Side-chain substitutions in an antibody Fv designed against a protease inhibitor I42 family protein

The target, a protease inhibitor I42 family protein from Anaerolineae (possibly a single domain): MKRTGLLFCLLLALAAVGCQSKAGQTILTEENNGQTITVAAGSEIVIKLEGNITTGYSWSVQDLDAQYLQQQGEEEYKSESDLIGAGGVSTFTFKAMQSGQTTLKMIYSRPFEKNTPPEKVFEISVDIQ

The starting Fv, numbered sequentially along its heavy (H:) and light (L:) chains: VH: QVQLQESGPGLVAPSQSLSITCTVSGFSLTSNLVNWVRQPPGKGLEWLGMILSENLKAYNSALKSRLSISKDNSKSQVFLKMNSLHTDDTARYYCAREEDLGLRYWGQGTTVTVSS VL: DIVLTQSPASLSASVGETVTITCRASGNIENVLAWYQQKQGKSPQLLVYYADYLADGVPSRFSGSGSGTQYSLKINSLQPDDFGSYYCQHLLNGAGTFGGGTKLEIK

Folding the sequences together gives this model.
Amino acid sequence: MKRTGLLFCLLLALAAVGCQSKAGQTILTEENNGQTITVAAGSEIVIKLEGNITTGYSWSVQDLDAQYLQQQGEEEYKSESDLIGAGGVSTFTFKAMQSGQTTLKMIYSRPFEKNTPPEKVFEISVDIQ
Amino acid sequence: QVQLQESGPGLVAPSQSLSITCTVSGFSLTSNLVNWVRQPPGKGLEWLGMILSENLKAYNSALKSRLSISKDNSKSQVFLKMNSLHTDDTARYYCAREEDLGLRYWGQGTTVTVSS
Amino acid sequence: DIVLTQSPASLSASVGETVTITCRASGNIENVLAWYQQKQGKSPQLLVYYADYLADGVPSRFSGSGSGTQYSLKINSLQPDDFGSYYCQHLLNGAGTFGGGTKLEIK
Repeated sequence: MKRTGLLFCLLLALAAVGCQSKAGQTILTEENNGQTITVAAGSEIVIKLEGNITTGYSWSVQDLDAQYLQQQGEEEYKSESDLIGAGGVSTFTFKAMQSGQTTLKMIYSRPFEKNTPPEKVFEISVDIQ
Repeated sequence: QVQLQESGPGLVAPSQSLSITCTVSGFSLTSNLVNWVRQPPGKGLEWLGMILSENLKAYNSALKSRLSISKDNSKSQVFLKMNSLHTDDTARYYCAREEDLGLRYWGQGTTVTVSS
Repeated sequence: DIVLTQSPASLSASVGETVTITCRASGNIENVLAWYQQKQGKSPQLLVYYADYLADGVPSRFSGSGSGTQYSLKINSLQPDDFGSYYCQHLLNGAGTFGGGTKLEIK
């Protein structure tokens, strides 16, 4: 029998329950660009992207399907040093709403420069289980 | 809607310090740049400085030694302090929110007179 | 530090005329230039940003142009409401500077 006793099975069952994706956070950076990310429904996806908002450039969400992903709160920007030109990190938080598959695309651009290719693109596929 | 409102002391003696509060609404201070600008009577606009965070500030180089900008995100307030006041510091003081490399939203300004 | 030289310092014109105000930068500012209108006793109002983008609600008779070190604000068909002071500004990387201003008086 795979189960070798009540205590051991409970520890394995608790470990299996503990290893299942419960509501939590998945933290992504630019290193995850182009990847497929698997998350549990009800969990949060936190995306940290480098930029410098004193240049007129900013990260924004270009494509989002609100049935599957909803942004939580506003973008947060944190400088990496006290030097103006050093830039910082923009943090966006999304909640995975329901099971399914979707994409998330974010662009780094000056919003007023229409028809100009974005300076950077962050795009992931999200598999919500 | 975006709003900014300055509140200051009105009259201040020379050599004392100036403190002005900018109260904002309709946007968060955590990811928006706020600038300070002043205008002496009958004269042009002078940029004083900006803040995004305690680690990201800049000041007018001619005034840097006398200026301090800070904020309290939970109170939606930005603070300007200027030390060692001179009568030449008499001006209308503005706070403004930066957007798209310009100052899109302005407060009404508050007049500060430096006089004995 | 960028220095902006604005000209003319003052200008008189009649309703219906077209006027141009210039702003010269001490170095290449790559179109990072804004224009403001200030009516007496009021806060400045953004007219133009990034050299030639018109701010929301600004009449189309206002236009900005220029590149490199030379920039202009043009006002076609002056209206009585257009008199006041005009300022250019360079604001980038947490550093700002204004031009000296142009006072526009309607004859």

Every structure and binding outcome here is a computed prediction, not a measurement.

Step 1. H:Leu33→Met and H:Leu56→Tyr are made together. The first leucine, in CDR-H1, rests on target Thr54; the second, in CDR-H2, on target Ser79 and Ile84. Predicted affinity rises, and this design becomes the baseline. The methionine additionally reaches Ile53, while the tyrosine adds Thr54 and hydrogen-bonds to the Gly85 backbone. H:Thr30 also gains bonds to the Glu75 and Tyr77 backbone. Longer side chains probably fill the site better, although neither substitution can be credited alone.

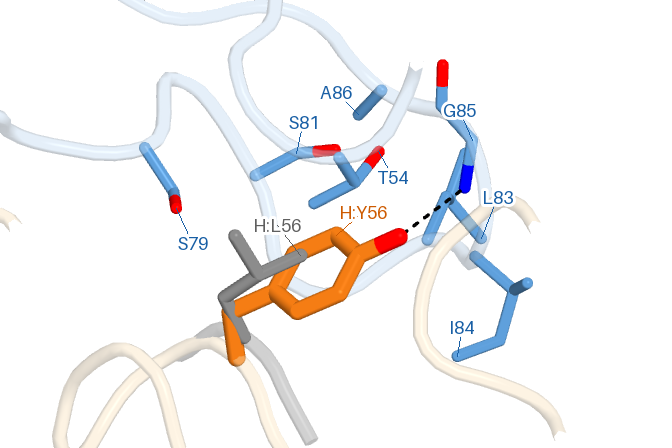
H:Leu56→Tyr near Thr54, Ser79, Ile84 and Gly85, with the old side chain gray, the new one orange and target residues blue. Only one of the repeated predictions is pictured each time, with dashes for its possible hydrogen bonds; the text counts only contacts that most of the models share.

Step 2. H:Ser28→Gly removes a CDR-H1 side chain whose backbone hydrogen-bonds to target Glu74. The predicted effect is positive, and the glycine is carried forward. The bond persists, and H:Asn55 gains one to the Ser79 backbone. Glycine's small size or flexibility may let the loop settle more comfortably.

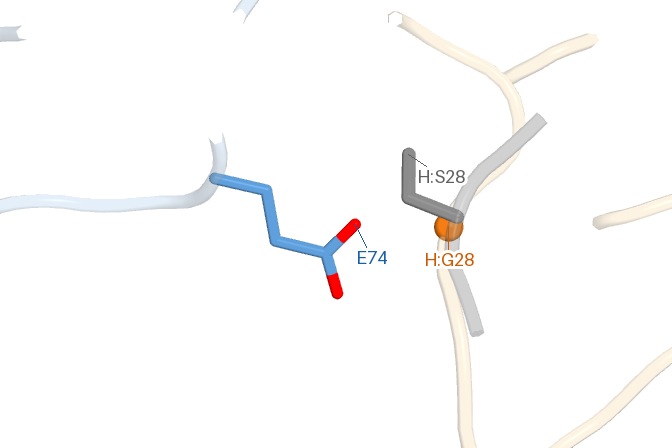
H:Ser28→Gly beside target Glu74.

Step 3. L:Asn31→Gly alters a CDR-L1 residue with no persistent target contact. Predicted affinity is essentially unchanged, so the baseline stands. The glycine likewise stays clear of the target, which probably explains the indifference.

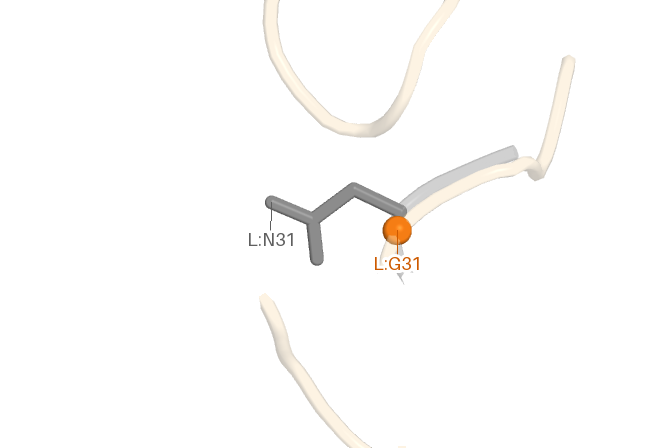
L:Asn31→Gly, with no target residue near enough to draw.

Step 4. H:Tyr56→Lys is paired with L:Tyr50→Asp in CDR-L2. The heavy-chain tyrosine touches target Thr54, Ser79, Ile84 and Gly85; the light-chain one hydrogen-bonds to Arg110 and lies against Phe112. The variant is expected to be a much weaker binder and is discarded. No reliable bound arrangement emerges. Exchanging aromatic rings for charges plausibly undermines both patches, but the separate effects are unknown.

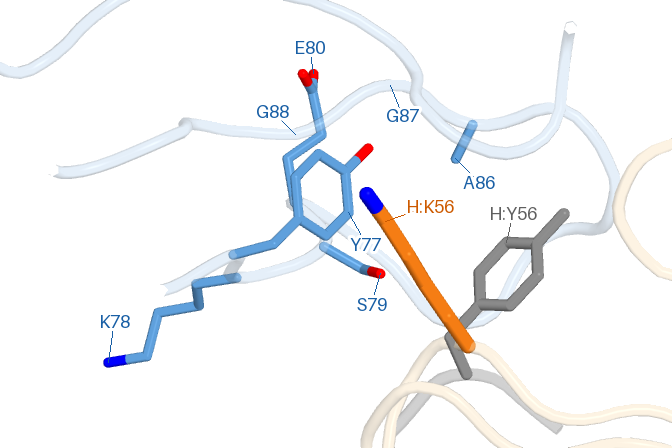
H:Tyr56→Lys superimposed on the baseline pose, near target Tyr77, Ser79, Glu80 and Ala86.

Step 5. H:Gly28→Glu places an acid where the backbone bonds to target Glu74. Predicted affinity falls sharply, and glycine stays. The glutamate presses against the similarly charged Glu74, the backbone bond disappears, and H:Thr30 loses its hold on Glu75 and Glu76. Crowding, perhaps compounded by repulsion, is the likely cause.

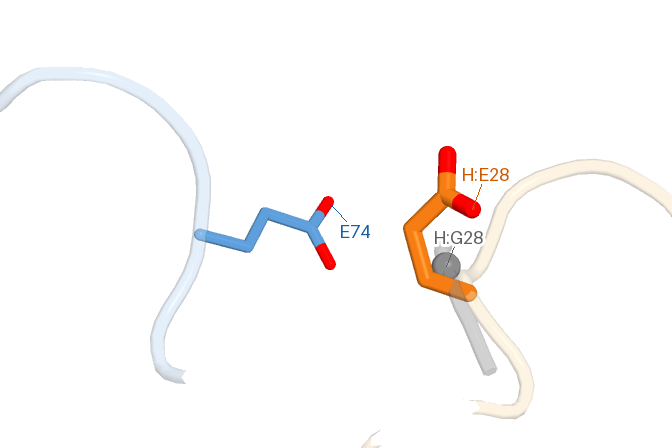
H:Gly28→Glu beside target Glu74.

Step 6. H:Ala58→Pro changes a CDR-H2 residue that only grazes target Ile84. The result is a better predicted binder and the new baseline. Proline sits against Ile84, and H:Ser53 gains a hydrogen bond to Ser79. The ring presumably supplies nonpolar surface while steadying the local backbone.

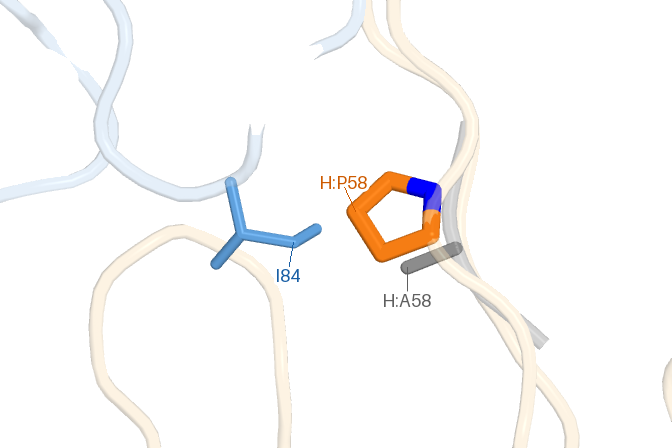
H:Ala58→Pro beside target Ile84.

Step 7. H:Tyr56→Arg replaces the ring that lies across target Thr54, Ser79 and Ile84 and bonds to Gly85. This is predicted to impair binding severely and is not kept. Arginine hydrogen-bonds to Thr54 and still touches Ser79, but the Ile84 and Gly85 contacts vanish, as does the H:Ser53 bond. A flexible, charged chain seems a poor substitute on this partly nonpolar surface.

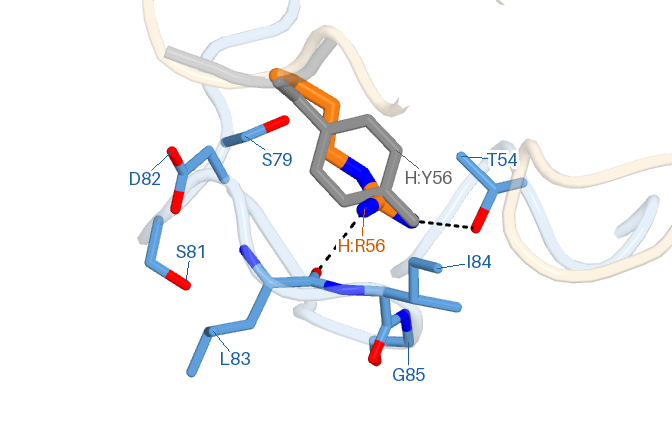
H:Tyr56→Arg among target Thr54, Ser79, Ile84 and Gly85.

Step 8. H:Gly28→Leu puts a branched hydrocarbon at the backbone contact with target Glu74. The predicted effect is strongly negative, leaving the baseline in place. Leucine leans on Glu74 without the hydrogen bond, and H:Asn55 trades its Ser79 bond for one to Asp82. Since leucine is uncharged, bulk alone appears sufficient to disturb this position.

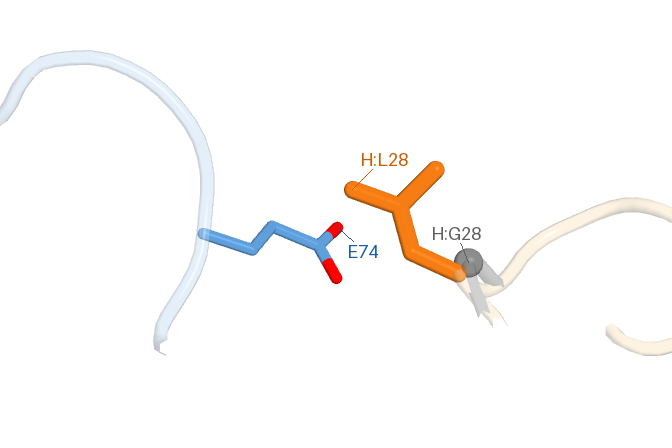
H:Gly28→Leu beside target Glu74.

Step 9. H:Thr30→Val accompanies L:Tyr53→Ile. The CDR-H1 threonine bonds to the backbone of target Glu75 and Tyr77 and touches Glu76; the CDR-L2 tyrosine contacts Phe112. The pair gives a far poorer predicted binder and is dropped. Isoleucine still meets Phe112, but valine retains only Glu76, and the H:Gly28 bond also goes. Losing the threonine hydroxyl may loosen CDR-H1, though the light-chain substitution could contribute.

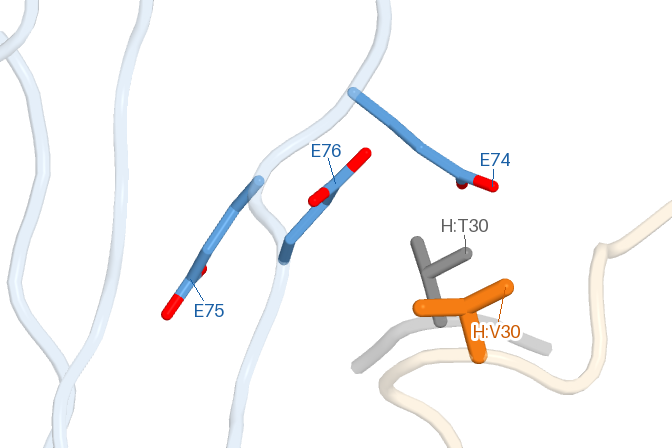
H:Thr30→Val near target Glu74, Glu75 and Glu76.

Step 10. H:Tyr56→Trp and H:Pro58→Gly alter two residues that share target Ile84, the tyrosine also touching Thr54, Ser79 and Gly85. Predicted affinity falls steeply, and neither is adopted. Tryptophan extends to Asp82 and bonds to the Leu83 backbone instead of Gly85, while glycine loses contact. The missing proline ring may outweigh the added surface, or tryptophan may itself fit badly.

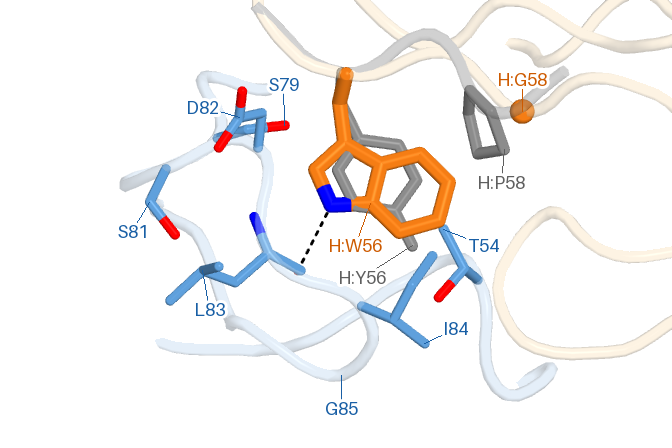
H:Tyr56→Trp and H:Pro58→Gly near target Thr54, Ser79, Asp82, Leu83 and Ile84.

Step 11. L:Tyr49→Asn shortens a framework residue lying against target Phe112. The predicted effect is neutral, and the baseline keeps its tyrosine. Asparagine scarcely reaches Phe112, while L:Tyr53 picks up Glu113. The ring appears dispensable, perhaps because other residues also cover Phe112.

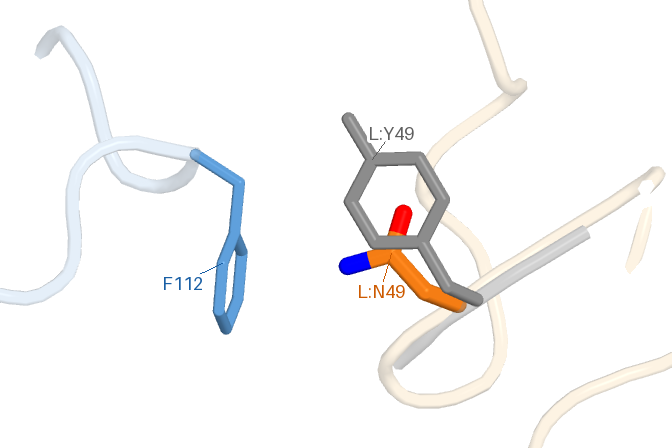
L:Tyr49→Asn beside target Phe112.

Step 12. H:Leu52→Tyr and H:Ser53→Gln enlarge adjacent CDR-H2 residues. The leucine contacts target Ile53 and Tyr77, and the serine hydrogen-bonds to Ser79. Together they are predicted to impair binding greatly, so both are set aside. Tyrosine keeps the leucine's partners, but glutamine gives up the Ser79 bond and rests on Tyr77. H:Gly28 and H:Thr30 lose their contacts with Glu74 to Glu76, suggesting that the combined bulk displaces CDR-H1.

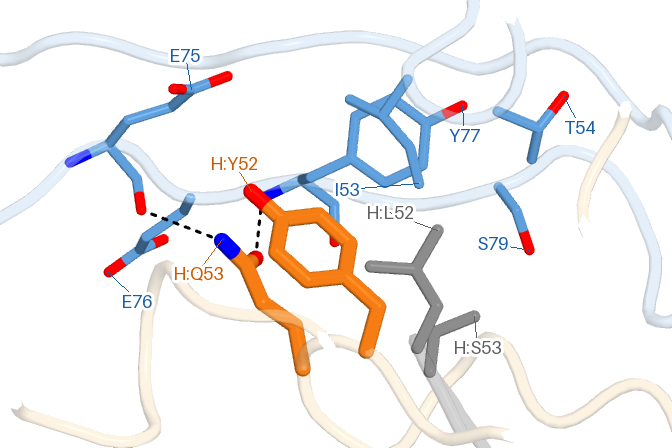
H:Leu52→Tyr and H:Ser53→Gln near target Ile53, Tyr77 and Ser79.

Step 13. H:Gly28→His, at the backbone bond to target Glu74, is combined with L:Asn93→Thr in CDR-L3, where asparagine pairs its backbone with Thr54 and touches Gly85. A much weaker binder is expected, and the baseline is retained. Threonine preserves the asparagine's contacts, whereas histidine touches Glu74 without the bond and H:Thr30 loses Glu75 and Glu76. The resemblance to step 5 points toward histidine, although neither substitution is isolated.

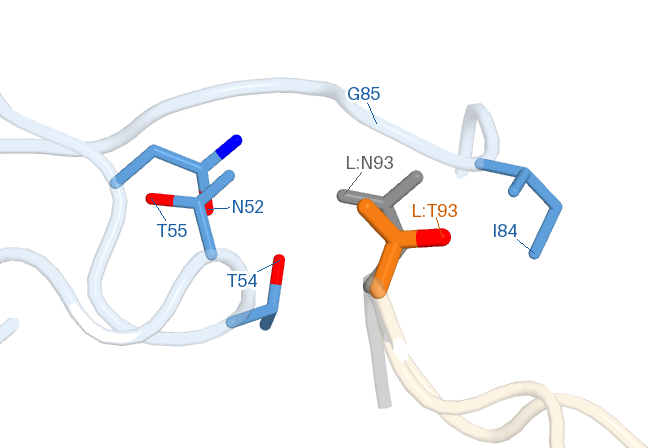
L:Asn93→Thr near target Thr54 and Gly85.

Step 14. H:Gly28→Ser restores the starting residue at the backbone contact with target Glu74. Predicted affinity falls, and glycine remains. Serine now touches Glu74 without the hydrogen bond. It did make that bond before step 2, so the bond alone cannot explain the preference; even a small side chain seems to hinder the fit.

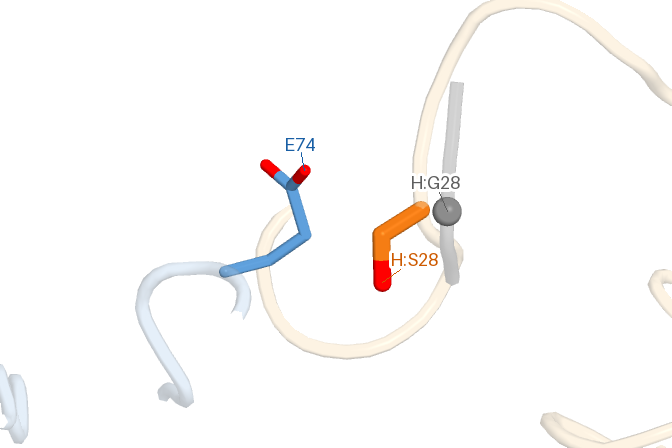
H:Gly28→Ser beside target Glu74.

Step 15. L:Tyr50→Arg replaces the residue that bonds to target Arg110 and contacts Phe112. The predicted effect is large and negative, and the substitution is rejected. Arginine keeps Phe112 and forms a salt bridge with Glu113, but brings its positive charge close to Arg110. Repulsion and the lost ring and hydrogen bond probably outweigh the new ion pair.

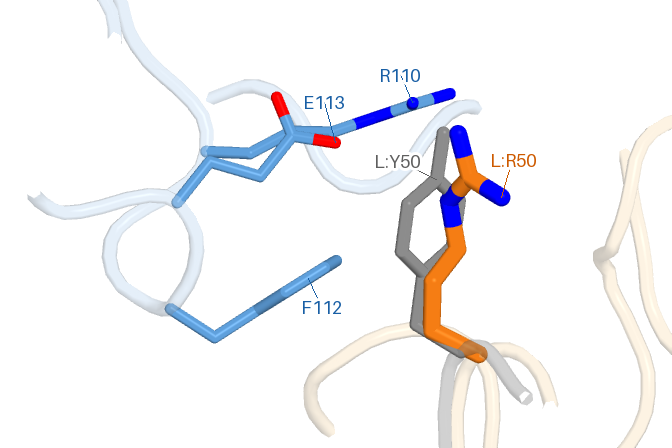
L:Tyr50→Arg among target Arg110, Phe112 and Glu113.

Step 16. L:Leu92→Phe and L:Gly94→Leu enlarge CDR-L3 residues that just brush target Thr54 and, for the leucine, Thr55. This variant is a poorer predicted binder and is not carried forward. Phenylalanine finds no lasting contact. The new leucine meets Thr54, but L:Asn93 loses its backbone bond there, and H:Met33 and H:Pro58 lose Ile53 and Ile84, respectively. The added bulk may shift the target out of position.

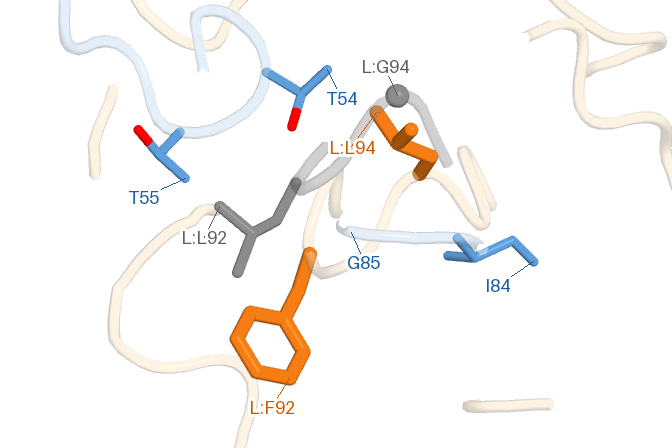
L:Leu92→Phe and L:Gly94→Leu near target Thr54, Thr55, Ile84 and Gly85.

The best design is the baseline from step 6, carrying H:Ser28→Gly, H:Leu33→Met, H:Leu56→Tyr and H:Ala58→Pro. It is expected to be a much stronger binder than the starting Fv, and its interface is modelled with confidence.

Its sequence is: VH: QVQLQESGPGLVAPSQSLSITCTVSGFGLTSNMVNWVRQPPGKGLEWLGMILSENYKPYNSALKSRLSISKDNSKSQVFLKMNSLHTDDTARYYCAREEDLGLRYWGQGTTVTVSS VL: DIVLTQSPASLSASVGETVTITCRASGNIENVLAWYQQKQGKSPQLLVYYADYLADGVPSRFSGSGSGTQYSLKINSLQPDDFGSYYCQHLLNGAGTFGGGTKLEIK

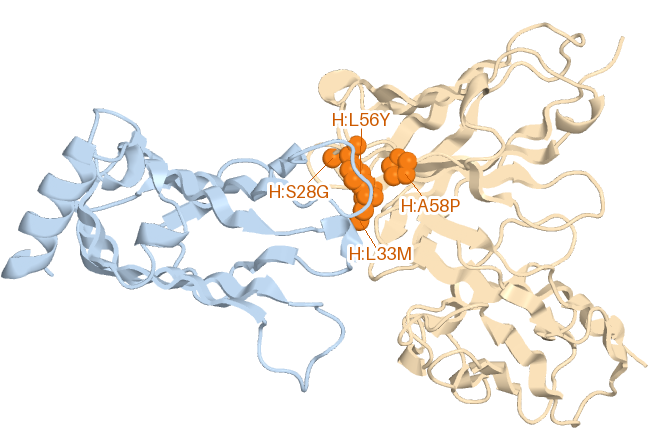
The final complex, with the target pale blue, the binder pale orange and side chains that differ from the start as orange spheres.

Along target Glu74 to Tyr77, the predictions favor a close approach by CDR-H1, with glycine at H:28 and the hydrogen bonds of H:Thr30 intact. Around target Ile53, Thr54, Ser79 and Ile84, they favor uncharged packing: tyrosine at H:56, the nonpolar proline ring at H:58, and H:Met33 and H:Leu52 alongside, although those last two are never varied alone. The small H:Ser53 supplies a hydrogen bond to Ser79. At target Arg110 and Phe112, they favor L:Tyr50, which offers both a ring and a neutral hydroxyl, while L:Tyr49 and L:Asn31 tolerate the smaller residues tried.

The predictions disfavor every side chain tried at H:28, and arginine at H:56 or L:50. More tentatively, because the evidence comes from paired substitutions, they also disfavor added bulk at H:52 and H:53, or on either side of L:Asn93 and its backbone bond to target Thr54.